A binder for the PilZ domain-containing protein from Sphingomonadaceae faced a mixed chemical surface. The site, built largely from strands and loops, placed acidic and basic side chains close to aliphatic and aromatic ones. The problem was to cover the nonpolar patches without stripping water from polar groups and leaving them unpaired.

Target sequence: MGVTILCEVRQGTRPWKMARLEDLSPGGFRIAWFPEARPELPLRIRIPGMQLLTARICWERDAVIGCEFEAPLHIAVFEHIVQSTQTA

Starting minibinder, 92 residues: QSRQQMKNMFRNGFKMAKARENEPDNNYFKEMKAMAGYLAGDPSVKKEKLENAGGSKMSPKDMLKKMFSPSEMKILAEEAVEIVAEEKAAAQ

Co-folded model of the target and the binder:
């Protein structure tokens, strides 16, 4: 899905940082700019209106990272997130 | 639609950041506030340095350029002006 979301992300003990989440699907997403990612560490992510999620980094190119959720989002959860990006 | 979606995205991100402004080890609100201030024309934030994920320091302007295109930034600036005005009113 071609949604764009600002979310909070962190790895390990690093502070929570802003990230632009793109191409969200039930299985994963892309972060447009996340320099110096540690691909061996889980990525903790908070999307507006959601509880904490965990993902892993599958690939990295030019500070863009492709990520896969630890467990796929239930389709109803995914649809809720997409709908929420249409309103303020 | 795309224009309004960009505005909604930014406002929702700011709301999330403000909700956690007092959370320890959270730089998200500082980042959102500085970026909104820059977009709204606040000269005091131009000198701020924000830490990216790798620990390097960068200005709010440079961080915005990494995340958004010039056309997107123009759209976000419209929303940022409204957000900053609302925050000033709330601080009274």
């Amino acid at each position: 899905m071609g949604v764009t979301i600002l979310c909070e992300v962190r790895q390990g003990t690093r502070p929570w940082k802003m990230a632009r989440l793109e191409d969200l699907s039930p299985g994963g997403f892309r972060i447009a700019w996340f320099p110096e990612a540690r691909p061996e560490l889980p990525l903790r992510i908070r999307i507006p209106g959601m509880q904490l999620l965990t993902a892993r980094i599958c690939w990295e190119r030019d500070a863009v990272i492709g990520c896969e959720f630890e467990a796929p989002l239930h389709i109803a959860v995914f649809e809720h997130i997409v709908q929420s990006t249409q309103t303020a | 639609q795309s224009r309004q979606q960009m505005k909604n995205m930014f406002r929702n991100g700011f709301k999330m950041a403000k909700a956690r402004e007092n959370e320890p080890d959270n730089n998200y609100f500082k980042e959102m506030k500085a970026m909104a201030g820059y977009l709204a024309g606040d000269p005091s934030v131009k000198k701020e340095k924000l830490e990216n994920a790798g620990g390097s320091k960068m200005s709010p302007k440079d961080m915005l350029k990494k995340m958004f295109s010039p056309s997107e930034m123009k759209i976000l600036a419209e929303e940022a002006v409204e957000i900053v005005a609302e925050e000033k009113a709330a601080a009274q």

All structures and binding effects below were model predictions, and experiments might show something different. Each step applied one or more swaps to the best design so far, the incumbent, and was judged against it.

## Step 1: N26S

N26S was predicted to be harmless, with no real gain. Like asparagine, serine in this binder loop hydrogen-bonded to target E8 and lay against target W16, so the smaller polar group apparently did the same job. The starting design remained the incumbent.

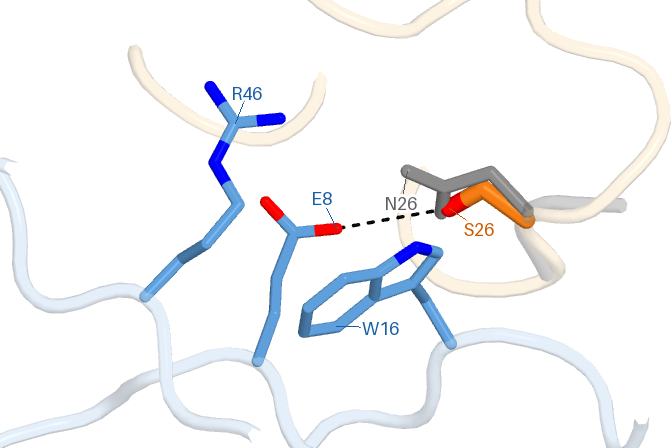
N26S is shown with the old side chain in gray, the new one in orange, and target E8, W16 and R46 in blue. In every panel, a dashed line is a polar contact in that particular model; the text counts only contacts that most of the models share.

## Step 2: F68L+E72K

F68L+E72K was expected to reduce affinity sharply and was dropped. Both original residues had engaged target R20, F68 by packing from a loop and E72 through a salt bridge from helix 5. The variant could not be placed reliably on the target. Removing an aromatic face and setting a positive charge beside arginine were both plausible causes, but their effects could not be separated.

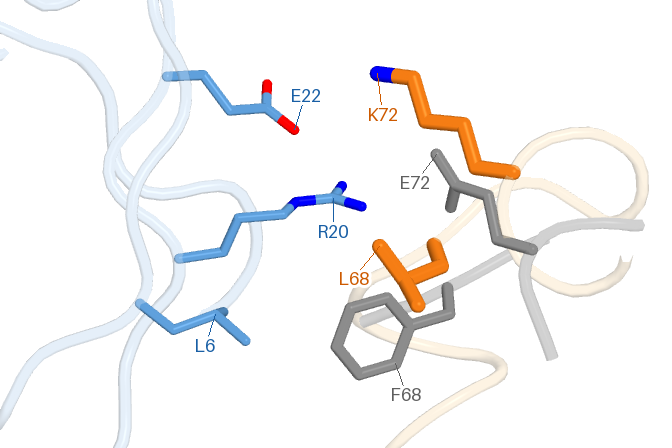
F68L+E72K is shown with target L6, R20 and E22.

## Step 3: E51Q

The calculation was indifferent to E51Q, and the incumbent stood. This position in binder strand 1 hydrogen-bonded to target K17 through its backbone, which glutamine supplied just as glutamate had.

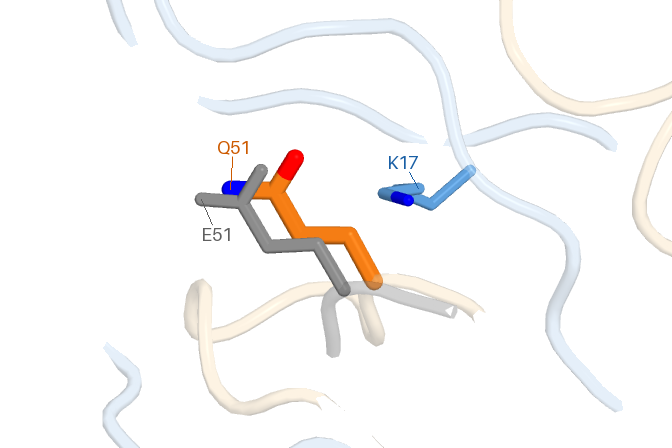
E51Q is shown beside target K17.

## Step 4: D25I

D25I was predicted to diminish binding and was rejected. In the binder's loop, D25 had made a backbone-to-backbone hydrogen bond with target W16, whereas isoleucine kept no lasting contact. A side chain can influence a bond it does not itself make, and the branched isoleucine may have favored a different loop shape.

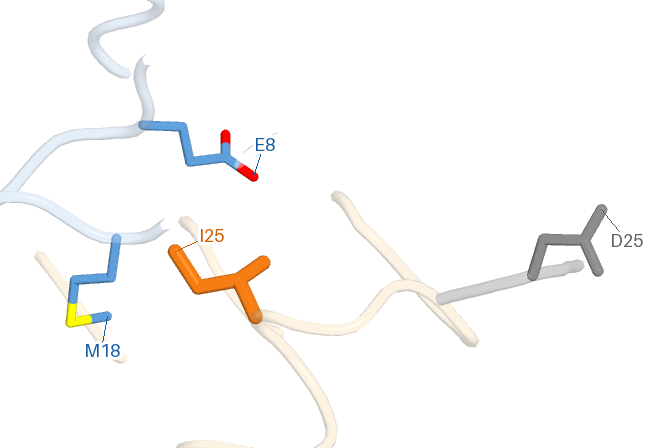
D25I is shown with target E8 and M18, the old binder overlaid on the new pose.

## Step 5: N12L

N12L was expected to leave affinity about the same and was not retained. Asparagine in binder helix 1 had bonded to the backbone of target T87 and touched A88, while leucine leaned on target P48 instead. Nearby polar links to target Q86 also disappeared, perhaps offset by the new nonpolar contact.

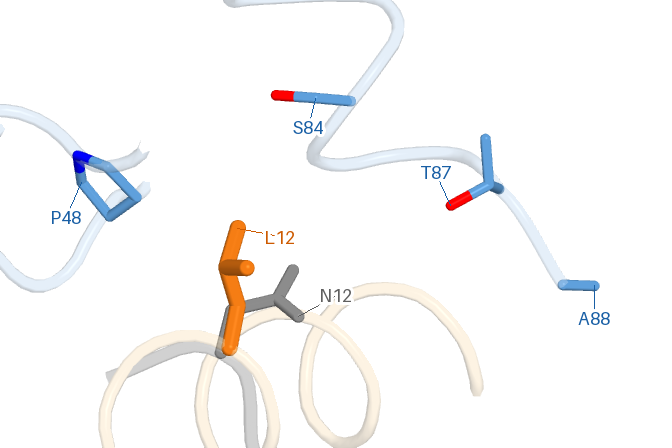
N12L is shown among target P48, S84, T87 and A88.

## Step 6: N52L

N52L was predicted to boost binding greatly, and the variant became the incumbent. Leucine in binder strand 1 kept asparagine's contacts with target W33 and P35 and also reached E36. Next door, binder A53 settled against target E36, and the backbones of binder G54 and G55 hydrogen-bonded to it. A hydrocarbon side chain probably suited the tryptophan and proline rings better than an amide, and may have seated the adjoining segment more closely.

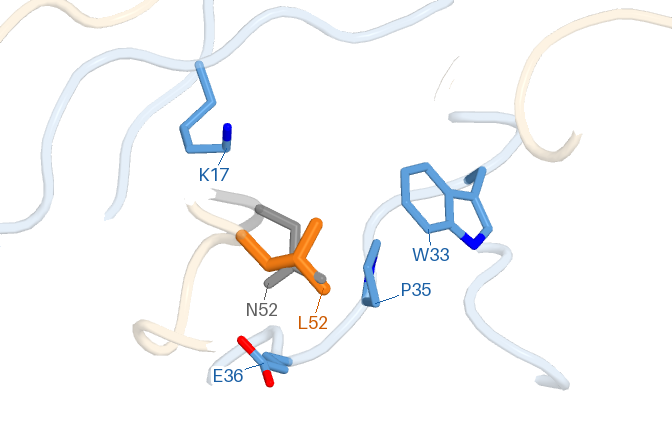
N52L is shown with target K17, W33, P35 and E36.

## Step 7: G13N+E72D

G13N+E72D was disfavored by the calculation and set aside. Asparagine in helix 1 pressed on target L6, which glycine had only grazed, and the shorter D72 preserved the salt bridge to target R20. However, binder M32 lost target L6 and binder M16 lost target I47. Crowding at position 13 was one possible explanation, though a cost from the shorter acid could not be excluded.

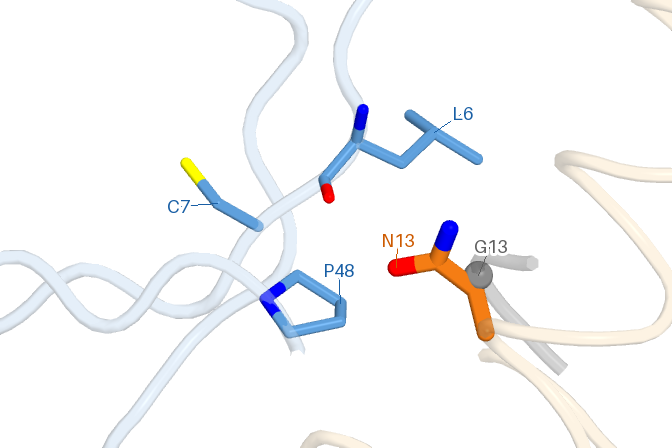
G13N is shown near target L6, C7 and P48.

## Step 8: N8F

With N8F, predicted binding hardly moved, so the incumbent stayed. Asparagine in helix 1 had rested on target T87 and A88, and phenylalanine covered target T85, Q86 and T87. This polar end of the target seemed to offer little reward for an aromatic ring.

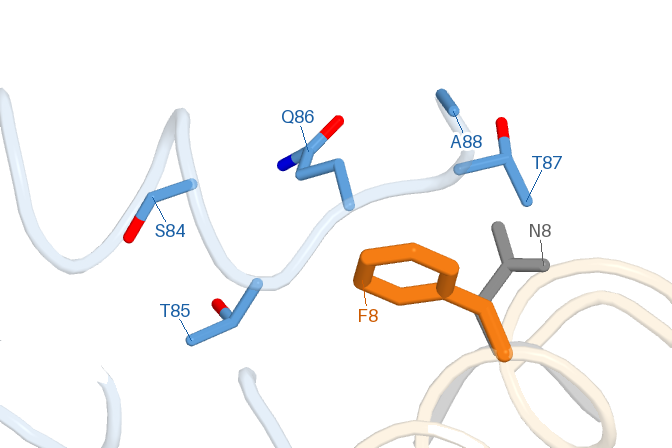
N8F is shown alongside target residues S84 to A88.

## Step 9: N12W+A53I

The N12W+A53I variant was expected to be a much weaker binder and was discarded. Tryptophan gave up the hydrogen bond to target T87 and lay on P48 and S84. In the loop, I53 kept alanine's backbone bond to target R14 and its packing on F34 and E36, while also pressing against R14 and K17. The contacts did not readily explain so large a loss, although either bulky replacement might have strained the fit.

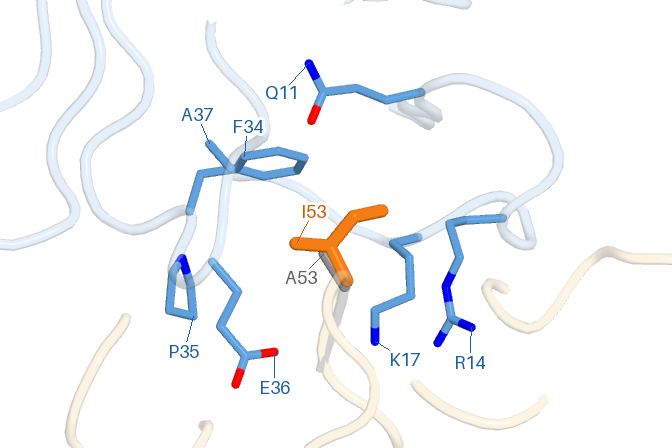
A53I is shown with target Q11, R14, K17 and F34 to A37.

## Step 10: N26Y+Y28S

N26Y+Y28S was expected to enhance affinity, and both swaps joined N52L in the incumbent. The hydrogen bond to target E8 passed from binder position 26 to S28 in helix 2, which still touched target E8 and M18. Y26 lay against target E8 and W16 and hydrogen-bonded to R46, while binder D25 gained a salt bridge with target R10. A compact hydroxyl donor may have suited the target's carboxylate, but neither swap could be credited alone.

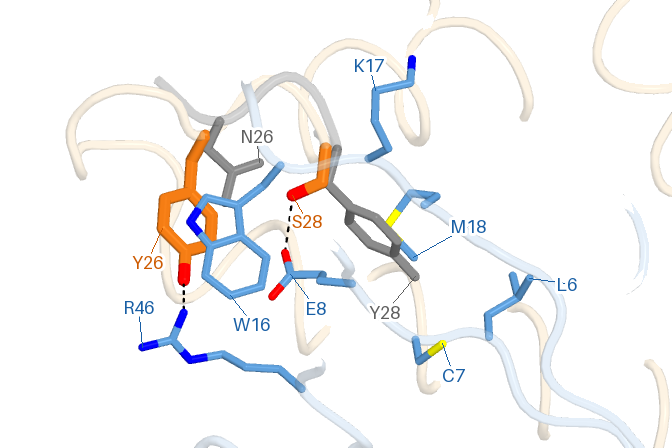
N26Y+Y28S is shown with target L6, C7, E8, W16, K17, M18 and R46.

## Step 11: S28R

S28R was predicted to be harmful, so serine stayed. Arginine formed a salt bridge with target E8 and bonded to the backbone of W16, but it also brought positive charge near target R46. Binder D25 and Y26 both lost their hold on target W16. Repulsion and displacement of the loop probably outweighed the new ion pair.

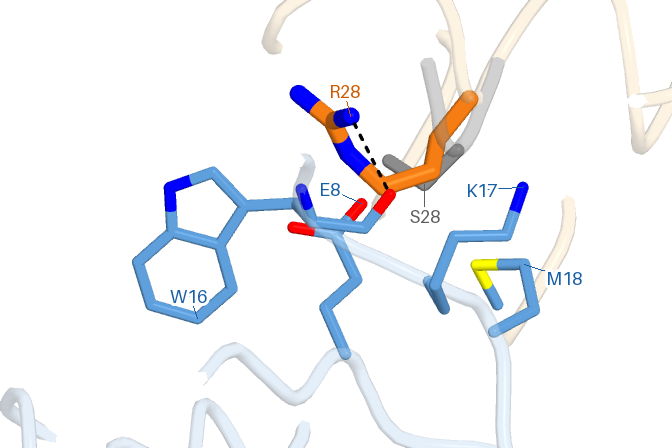
S28R is shown with target E8, W16, K17 and M18.

## Step 12: E31Q+L52D

The calculation disfavored E31Q+L52D, and neither swap was kept. Q31 in helix 2 retained the hydrogen bond to the backbone of target M18 but lost the salt bridge with K17. D52 still touched target W33 and P35 and added a backbone bond to K17, yet binder G54 and G55 let go of target E36. The lost ion pair, the new charge against nonpolar rings, or both could have been responsible.

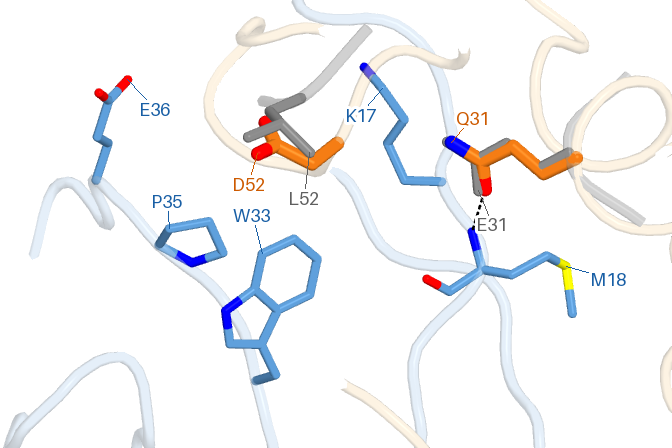
E31Q+L52D is shown with target K17, M18, W33, P35 and E36.

## Step 13: F68D

F68D was predicted to diminish binding severely and was rejected. Phenylalanine had lain against target R20, and with aspartate no dependable bound arrangement emerged. Although an acid might seem a natural partner for arginine, this position appeared to need bulk or an aromatic face, consistent with step 2.

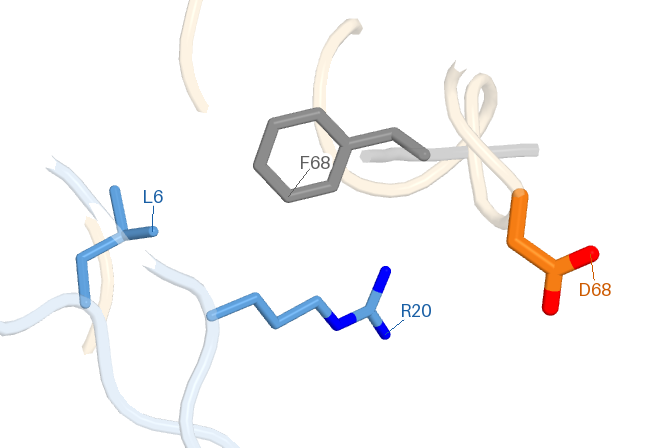
F68D is shown with target L6 and R20, the variant overlaid on the earlier design's pose.

## Step 14: Q1M+E31D

Q1M+E31D was predicted to be harmless but did not displace the incumbent. Methionine gave the binder's previously unengaged first residue a contact with target T4. D31, though shorter than glutamate, kept both the salt bridge to target K17 and the hydrogen bond to the backbone of M18, suggesting that either acid could serve.

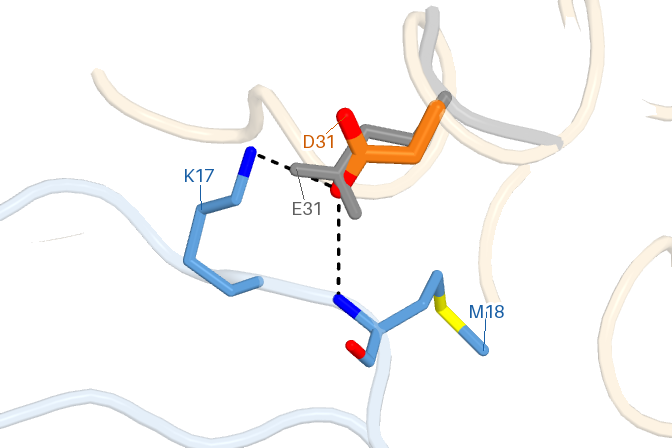
E31D is shown beside target K17 and M18.

## Step 15: M32G+L52P

M32G+L52P was expected to reduce affinity and went no further. M32 in helix 2 had covered target L6 and M18, whereas glycine scarcely reached M18. Proline abandoned leucine's contacts with target W33 and P35, and binder G54 and S56 lost their bonds to target E36. Each swap removed nonpolar packing and could have disturbed the local backbone, so either might have contributed.

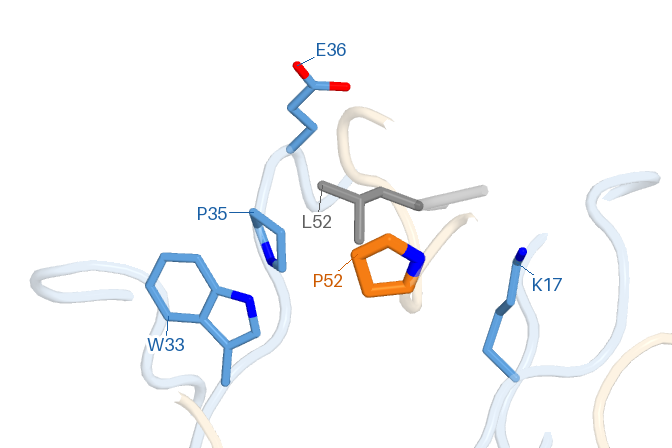
L52P is shown with target K17, W33, P35 and E36.

## Step 16: E31L

A weaker binder was expected from E31L, and glutamate was retained. Leucine still lay along target K17 but could neither pair with its charge nor hydrogen-bond to the backbone of target M18. Together with the tolerated aspartate, this single swap suggested that position 31 depended on polar interactions.

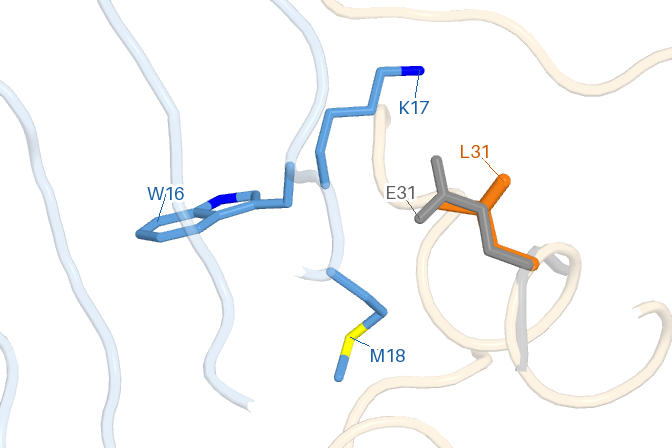
E31L is shown with target W16, K17 and M18.

## Step 17: E51A

E51A made little difference to predicted affinity, leaving the incumbent in place. The backbone hydrogen bond to target K17 survived, as it had with glutamine. The side chain here therefore appeared largely dispensable.

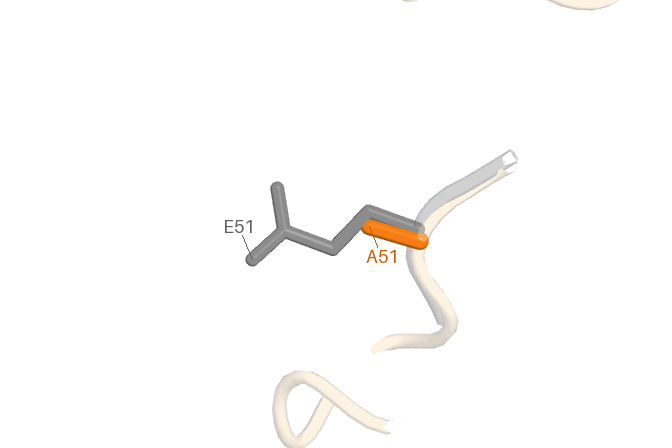
E51A is shown with no target residue near enough to be drawn.

## Step 18: N12Q

N12Q was neither favored nor disfavored by the calculation and was not adopted. The longer amide lost asparagine's contacts with target T87 and A88 and found no stable substitute. As in step 5, those contacts seemed to contribute little.

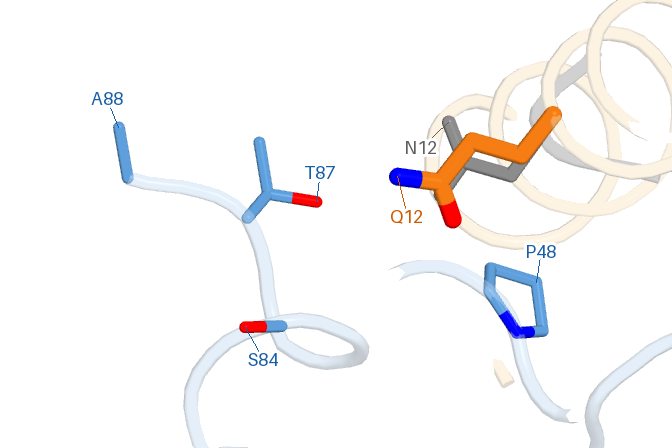
N12Q is shown with target P48, S84, T87 and A88.

## Step 19: Y26S

Y26S was predicted to be helpful and entered the incumbent. Serine stayed against target W16 but gave up tyrosine's contacts with E8 and R46. Binder E23 regained a salt bridge to target R46 that had vanished in step 10, although binder D25 lost its bridge to target R10. The smaller residue may have freed room around R46. Serine had been neutral in step 1, but there it replaced asparagine, with tyrosine still at binder position 28.

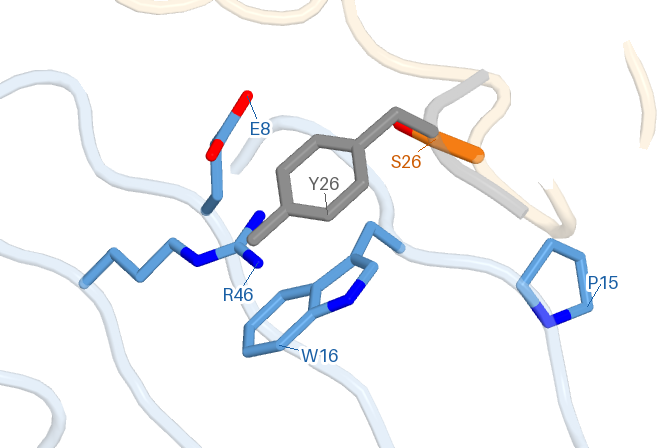
Y26S is shown with target E8, P15, W16 and R46.

## The resulting design

The best design overall carried N26S+Y28S+N52L and was expected to be a far stronger binder than the start, with a confidently predicted interface.

Final sequence: QSRQQMKNMFRNGFKMAKARENEPDSNSFKEMKAMAGYLAGDPSVKKEKLELAGGSKMSPKDMLKKMFSPSEMKILAEEAVEIVAEEKAAAQ

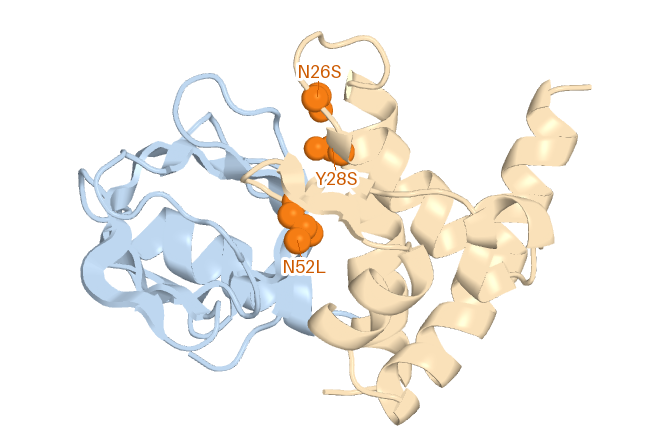
The whole final complex is shown with the target in pale blue, the binder in pale orange, and side chains that differ from the start as orange spheres.

## What the target asked of a binder

The predictions most clearly favored leucine at binder position 52, against target W33 and P35, with the following backbone bonded to target E36. They also favored phenylalanine at 68 against target R20, accompanied by glutamate at 72, whose contribution was never isolated. Position 31 was best served by an acid able to reach both target K17 and the backbone of M18. Near target E8 and W16, the preferred combination was small and polar, with serines at binder positions 26 and 28 and aspartate kept at 25. Binder M9, M16 and M32 supplied packing along the target strand from T4 to E8, though none was varied alone.

The calculation tolerated the single swaps tried at binder positions 8, 12 and 51. It disfavored aspartate at 68, arginine at 28, isoleucine at 25 and leucine at 31. Paired swaps argued less directly against charge or proline at 52, glycine at 32, lysine at 72, and added bulk at 13 or 53. Overall, the predictions favored nonpolar cover for the target's W33 and P35, an aromatic partner for its R20, and polar partners elsewhere that did not crowd their neighbors.